User: The target is 2-dehydro-3-deoxy-phosphogluconate aldolase from Oceanospirillales.

Target sequence: MLTAQDVLKRAYSVMPVMVIETIEQALPMAQALYDGGISVFEITLRSDCAVAAIELIKKHMPDCLVGAGTVINIEQLQAVHRAGADFVITPGATTELLETARDQNILLLPGVSSASDVMQAIGYGFNVLKLFPAEVVGGQSMLKSLAGPFPQVSFCPTGGIGLDNYRDYLALGNVECVGGSWLVPKSAVENGDWAEITRLAREVTLVS

Starting minibinder: SRRRSAQDWSNFEANLRDLERRHGGSRNAREARRYFEAAKKAKAAGDRRKAIRYFVEFVDHYYAGRREAEELERRR

Predicted complex (target, then binder):
Amino acid sequence: MLTAQDVLKRAYSVMPVMVIETIEQALPMAQALYDGGISVFEITLRSDCAVAAIELIKKHMPDCLVGAGTVINIEQLQAVHRAGADFVITPGATTELLETARDQNILLLPGVSSASDVMQAIGYGFNVLKLFPAEVVGGQSMLKSLAGPFPQVSFCPTGGIGLDNYRDYLALGNVECVGGSWLVPKSAVENGDWAEITRLAREVTLVS
Amino acid sequence: SRRRSAQDWSNFEANLRDLERRHGGSRNAREARRYFEAAKKAKAAGDRRKAIRYFVEFVDHYYAGRREAEELERRR
């Protein structure tokens, strides 16, 4: 049975946060990341083809884990689950999202930005969490502060993380991977420069 | 960005032509071509939902056809 911990371990070091604007970008973008050593994807629901892209990548790249990001309501949760998403990531959490994911055995990594958010998530049985937006809410200092009260919680910090700071986050004992979009820059995607995406992925997979 | 999207479509068509050269008589190769052309037509007409749906069908048939072609080549 796939667990949230399994997802983060496999995603180490960086889980790409991807915006797929057109359906024809889906497979080339995912393949470029895969060729660079990344096999866990977070596909955000920020475009009208996102659900179709999840379905397409899941079907045709069976060696990969395909997650949905920016899920903010039950309708979206159900849609990405029906599309075959291996996991779901939310930028925050509501009691309804936490209850539904728990009750339907949907693998959820809920977003948190405070100790109270962490306490709520733990109360519903979730102990693998996204810290979001990481840099805005205190970044590494926040994660260090959360380690004492929540020693069983693992985090995937996301928001404001890039090449210059991601290793500092990974050095923290309660961080399993980071979320970031620098691996899929808009210019490379728009230009179809898939080799550049593979190069960026290799920078974080070959040297760790 | 829409001009750069045209390059992606050209790459997919090149792959489809390779499948047609290798195993063009199969149902999957014929369906892949049919859905590829339907997706292009829907995109040109501005019907994004149909373009997405037909593109997904094209890819499904393309990969099924490719697996069939590779199986036949392996038996030789």
């Amino acid at each position: 049975m796939l667990t949230a911990q399994d997802v983060l371990k496999r995603a180490y070091s960086v889980m790409p946060v991807m915006v797929i604007e057109t359906i024809e970008q889906a497979l080339p973008m995912a393949q470029a990341l895969y060729d660079g050593g990344i096999s866990v994807f977070e596909i955000t629901l920020r475009s009208d083809c996102a659900v179709a892209a999840i379905e397409l990548i899941k079907k045709h790249m069976p060696d990969c884990l395909v997650g949905a990001g920016t899920v903010i309501n039950i309708e979206q949760l159900q849609a990405v689950h029906r599309a075959g998403a291996d996991f779901v990531i939310t930028p925050g959490a509501t009691t309804e999202l936490l209850e539904t994911a728990r009750d339907q055995n949907i693998l959820l990594l809920p977003g948190v930005s405070s100790a109270s958010d962490v306490m709520q998530a733990i109360g519903y049985g979730f102990n693998v969490l996204k810290l979001f937006p990481a840099e805005v809410v205190g970044g590494q200092s926040m994660l260090k502060s959360l380690a004492g009260p929540f020693p069983q919680v693992s985090f995937c910090p996301t928001g404001g993380i890039g090449l210059d700071n991601y290793r500092d986050y990974l050095a923290l004992g309660n961080v399993e991977c980071v979320g970031g979009s620098w691996l899929v820059p808009k210019s490379a995607v728009e230009n179809g420069d898939w080799a550049e995406i593979t190069r960026l992925a290799r920078e974080v997979t070959l040297v760790s | 960005s829409r001009r750069r999207s045209a390059q992606d479509w050209s790459n997919f068509e090149a792959n489809l032509r390779d499948l047609e050269r290798r195993h063009g008589g199969s149902r999957n190769a014929r369906e892949a071509r049919r859905y590829f052309e339907a997706a292009k037509k829907a995109k040109a007409a501005g019907d994004r939902r149909k373009a997405i749906r037909y593109f997904v069908e094209f890819v499904d048939h393309y990969y099924a056809g490719r697996r069939e072609a590779e199986e036949l080549e392996r038996r030789r």

Expert: The structures and binding effects that follow are computed rather than measured, and may be mistaken.

User: Does W9Y sacrifice binding strength?

Expert: No, predicted strength is preserved. W9, in the binder's first helix, hydrogen-bonds to target E24 and rests against it. Tyrosine keeps the bond but loses the packing, and binder S5 loses its hydrogen bond to E24. Those losses seem affordable, but the starting design remains the current lead.

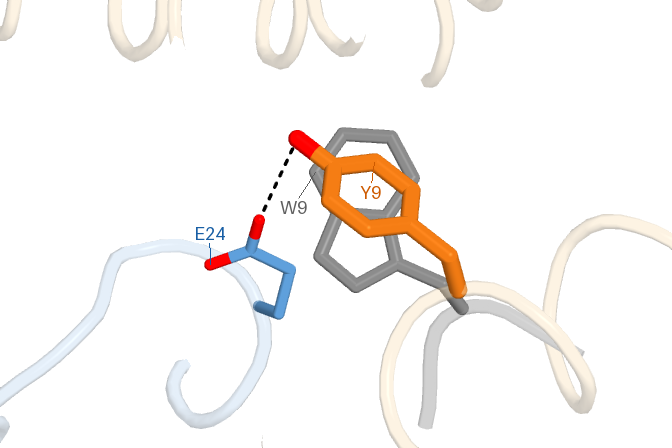
W9Y beside target E24, with the old side chain gray, the new one orange and the target blue. Throughout, dashed lines are the polar contacts of just the one model drawn; the text counts only contacts that most of the models share.

User: Evaluate the effect of R48F+V59K on affinity for the target.

Expert: Predicted affinity decreases sharply. In the binder's third helix, R48 forms a salt bridge with target D48, while V59 lies against target L56 and H60. The variant cannot be placed reliably on the target. Removing a charge pair or putting a charge into a packed site could each be costly.

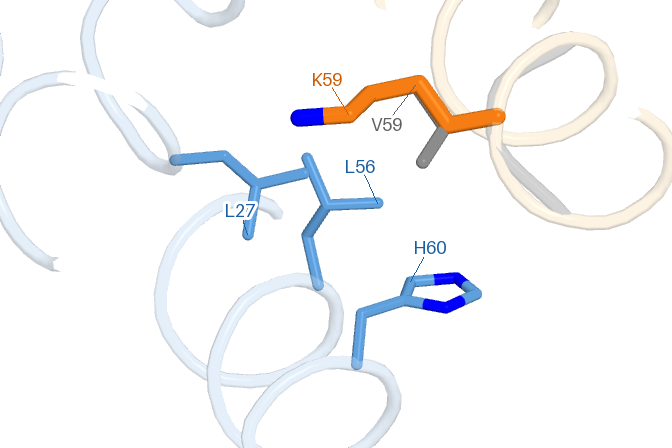
V59K laid onto the earlier design's pose, near target L27, L56 and H60.

User: Is the Y63L variant worse at binding than the current lead?

Expert: Yes, it is predicted to be far worse. Y63, in the binder's third helix, leans on target H60, and with leucine no dependable binding arrangement emerges. A branched side chain may be a poor substitute for a flat ring against histidine.

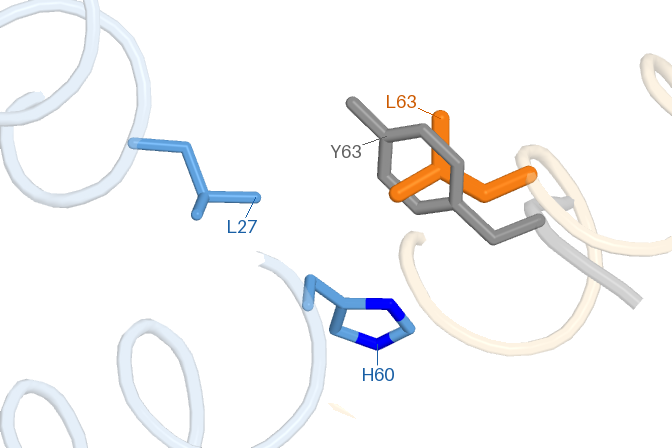
Y63L with target L27 and H60.

User: Does R48L+D60S reduce binding?

Expert: Yes, it reduces modelled binding. Leucine still touches target D48 but cannot form arginine's salt bridge. Binder D60, also in the third helix, packs and pairs its charge with target K59 and hydrogen-bonds to target H60; serine offers only a hydrogen bond to K59. Lost charge pairing is a plausible cause, though neither replacement is tested alone.

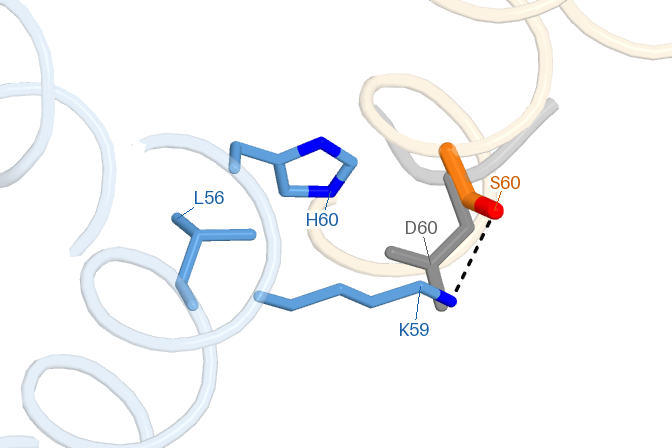
D60S with target L56, K59 and H60.

User: Can I order D8L without worrying about losing binding?

Expert: Yes, going by the prediction, binding should improve. In the binder's first helix, D8 touches only target E24, whereas leucine also reaches target Q25 and W194. It probably helps by covering the tryptophan's nonpolar surface and removing a negative charge beside E24. This design becomes the current lead.

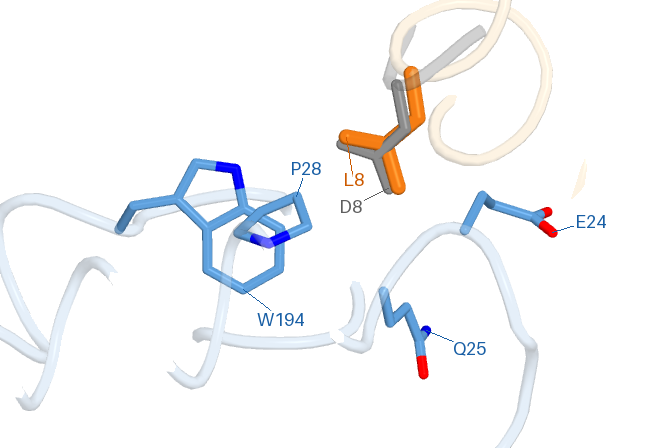
D8L with target E24, Q25, P28 and W194.

User: What is your best estimate: does L8N+I52A strengthen, weaken or preserve binding?

Expert: It weakens it greatly, by this prediction. Binder L8 covers target E24, Q25 and W194, while I52, in the third helix, nestles against target I23, D48 and C49. The variant's placement is too uncertain to assign contacts. Polar asparagine and small alanine may strip hydrophobic packing from both helices.

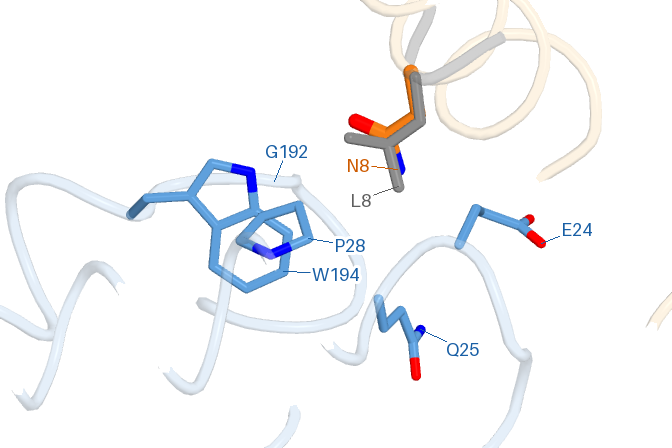
L8N with target E24, Q25, P28 and W194.

User: Does R49E sacrifice binding strength?

Expert: Yes, predicted strength is sacrificed. Neither arginine nor glutamate at this third-helix position touches the target consistently, so contacts do not explain the drop. Longer-range repulsion from acidic target residues such as D48 is one possibility.

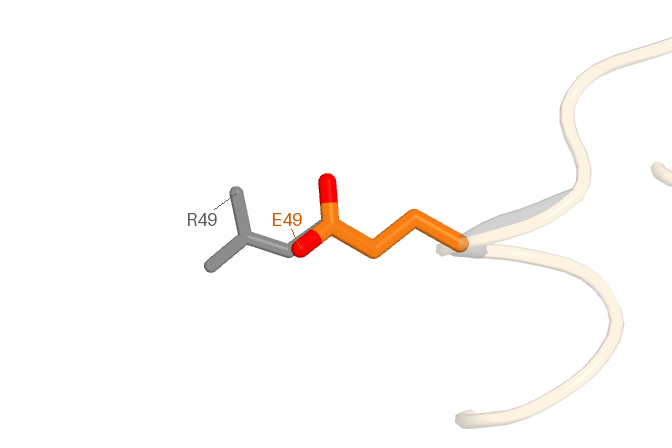
R49E, with no target residue close enough to draw.

User: Evaluate the effect of L8I+V56L on affinity.

Expert: Computed affinity decreases. Isoleucine at binder position 8 retains target E24 and W194 but loses Q25, perhaps because it branches nearer the backbone. At binder position 56, in the third helix, leucine meets target I23 and L56 just as valine does, adding bulk without new partners. Either change could be responsible.

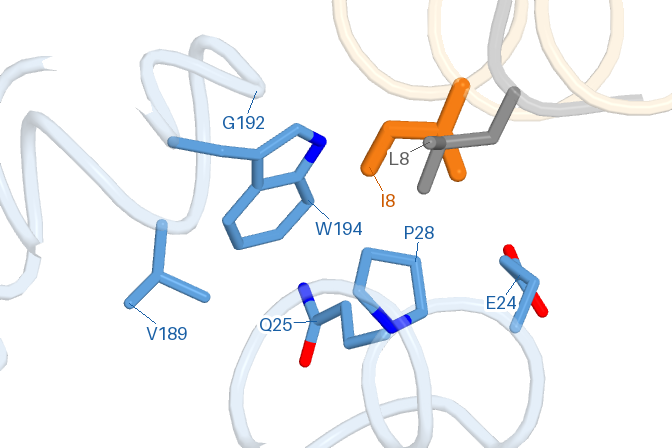
L8I with target E24, Q25, P28 and W194.

User: Is the V59N variant worse at binding than the current lead?

Expert: Yes, it is expected to be worse. Binder V59 sits against target L56 and H60, but asparagine keeps only L56. Nearby, binder V56 loses target I23 and L56, although binder F55 gains L56. A polar amide seems to unsettle this largely hydrophobic patch.

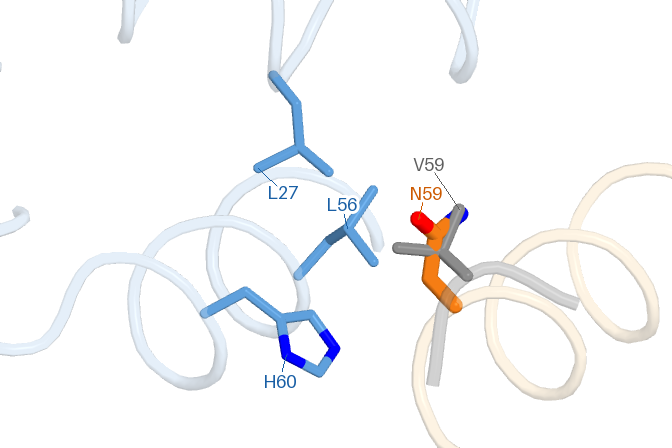
V59N with target L27, L56 and H60.

User: Does F12Y reduce binding?

Expert: No, it increases predicted binding. F12, in the binder's first helix, contacts target E24 and P28. Tyrosine gives up P28 but stays against E24 and hydrogen-bonds to its backbone. The added hydroxyl probably anchors the ring there. F12Y joins D8L in the current lead.

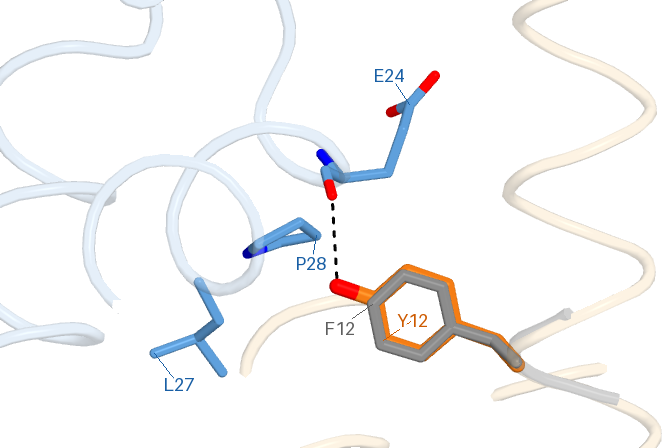
F12Y with target E24, L27 and P28.

User: Can I order Y63F without worrying about losing binding?

Expert: Yes, binding is predicted to hold steady. Phenylalanine rests on target H60 as tyrosine does, suggesting that here the ring matters and the hydroxyl is dispensable. With no clear gain, the current lead keeps Y63.

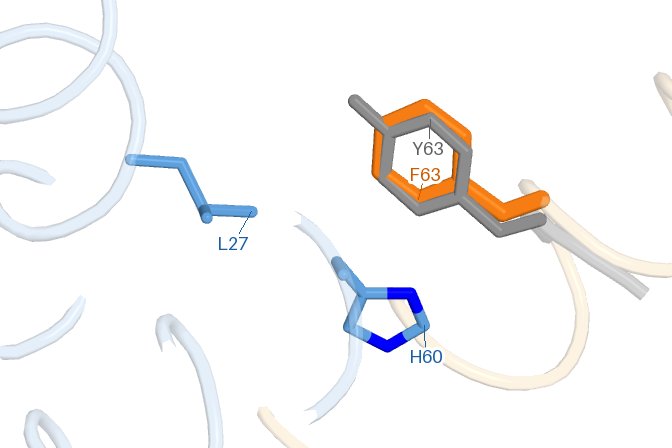
Y63F with target L27 and H60.

User: Could you estimate whether L8A strengthens, weakens or preserves binding?

Expert: It weakens it greatly, by this computed estimate. Alanine still touches target E24 but loses leucine's contacts with Q25 and W194. Being nonpolar is apparently not enough at this position without the length to span the patch.

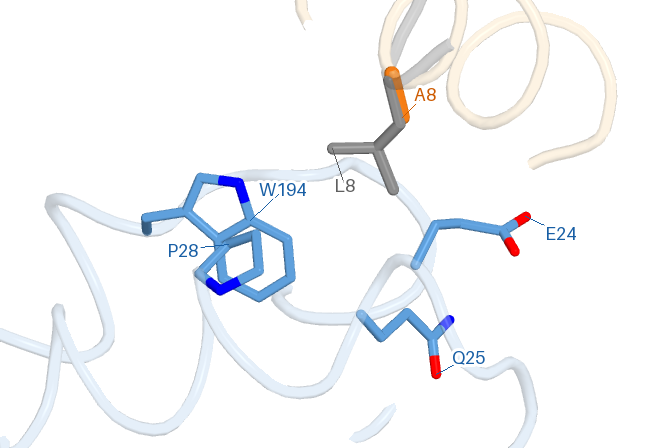
L8A with target E24, Q25, P28 and W194.

User: Does Y63N sacrifice binding strength?

Expert: Yes, a great deal of predicted strength is lost. Asparagine keeps tyrosine's contact with target H60 and even adds a hydrogen bond to it, so the contacts alone do not explain this. Taken with Y63L and Y63F, it suggests that the site needs a broad aromatic face.

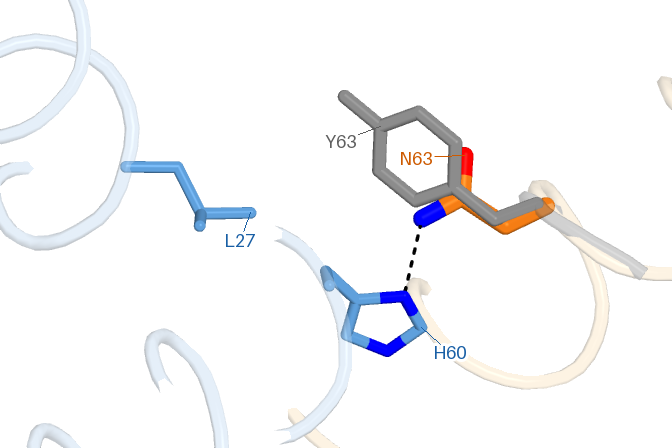
Y63N with target L27 and H60.

User: Evaluate the effect of I52K+D60N on affinity.

Expert: Modelled affinity decreases steeply, and no trustworthy bound structure emerges. Lysine brings a charge to where binder I52 fits against target I23, D48 and C49. Asparagine removes the charge that binder D60 pairs with target K59. Both could hurt, and their effects cannot be separated.

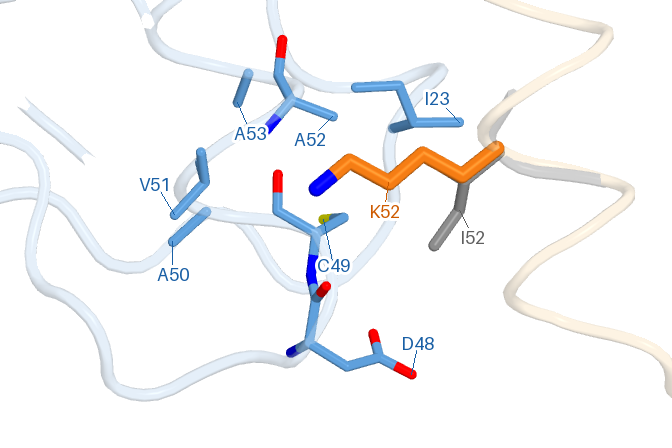
I52K laid onto the earlier design's pose, near target I23, D48 and C49.

User: Is the R4G+A51L variant worse at binding than the current lead?

Expert: No, it is predicted to be better. R4, in the binder's first helix, lies against target E190 and N191, whereas glycine only grazes these and G192. A51, in the third helix, has no lasting target contact, and leucine just brushes target I23 and E24.

Elsewhere, binder S1 gains a hydrogen bond to target N191, and binder R48 gains one to the backbone of target E21, along with packing against D48. The binder may settle a little differently, but neither replacement can be credited alone. Both are carried forward.

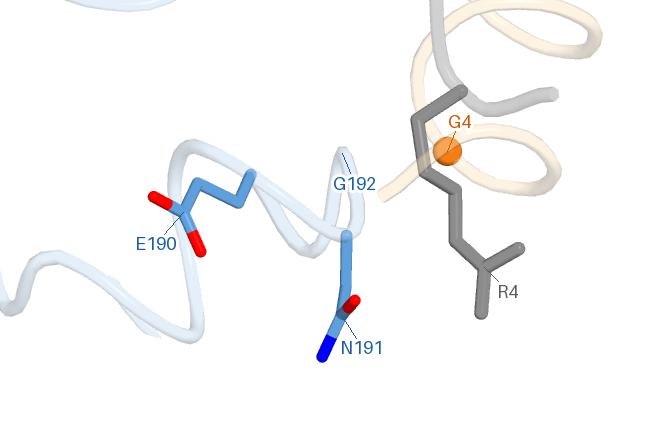
R4G with target E190, N191 and G192.

User: Which design is best overall?

Expert: D8L+F12Y+R4G+A51L, which has a confidently modelled interface and is predicted to bind far better than the start.

Final sequence: SRRGSAQLWSNYEANLRDLERRHGGSRNAREARRYFEAAKKAKAAGDRRKLIRYFVEFVDHYYAGRREAEELERRR

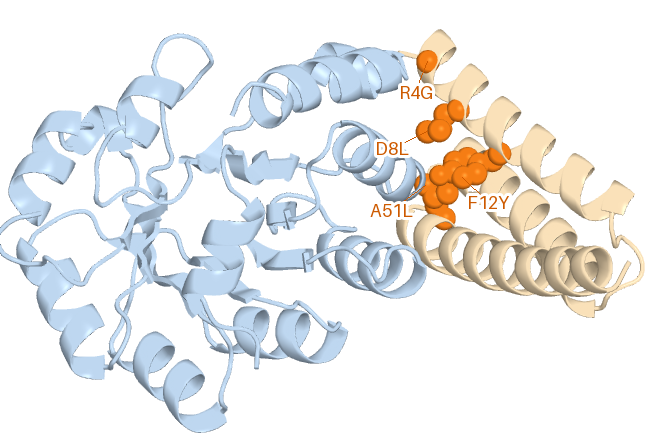
The final complex, with the target pale blue, the binder pale orange and side chains that differ from the start as orange spheres.

User: What does this target want from a binder?

Expert: The predictions favor surrounding target E24, with a salt bridge from binder K43, a hydrogen bond from W9 (tyrosine also serves) and a bond to its backbone from Y12. At binder position 8, they favor leucine, which extends to target Q25 and W194.

Along the third helix, they favor hydrophobic I52, F55, V56 and V59 against the target surface formed by I23, L27, C49 and L56. Charge pairs flank that patch, binder R48 with target D48 and binder D60 with target K59. Binder position 63 does best with tyrosine or phenylalanine against target H60.

In the binder, the predictions argue against alanine or aspartate at 8, glutamate at 49, asparagine at 59, and leucine or asparagine at 63. Removing the flanking salt bridges, or shrinking or charging I52, also looks risky, while G4 with L51 looks helpful, though that evidence comes only from paired replacements.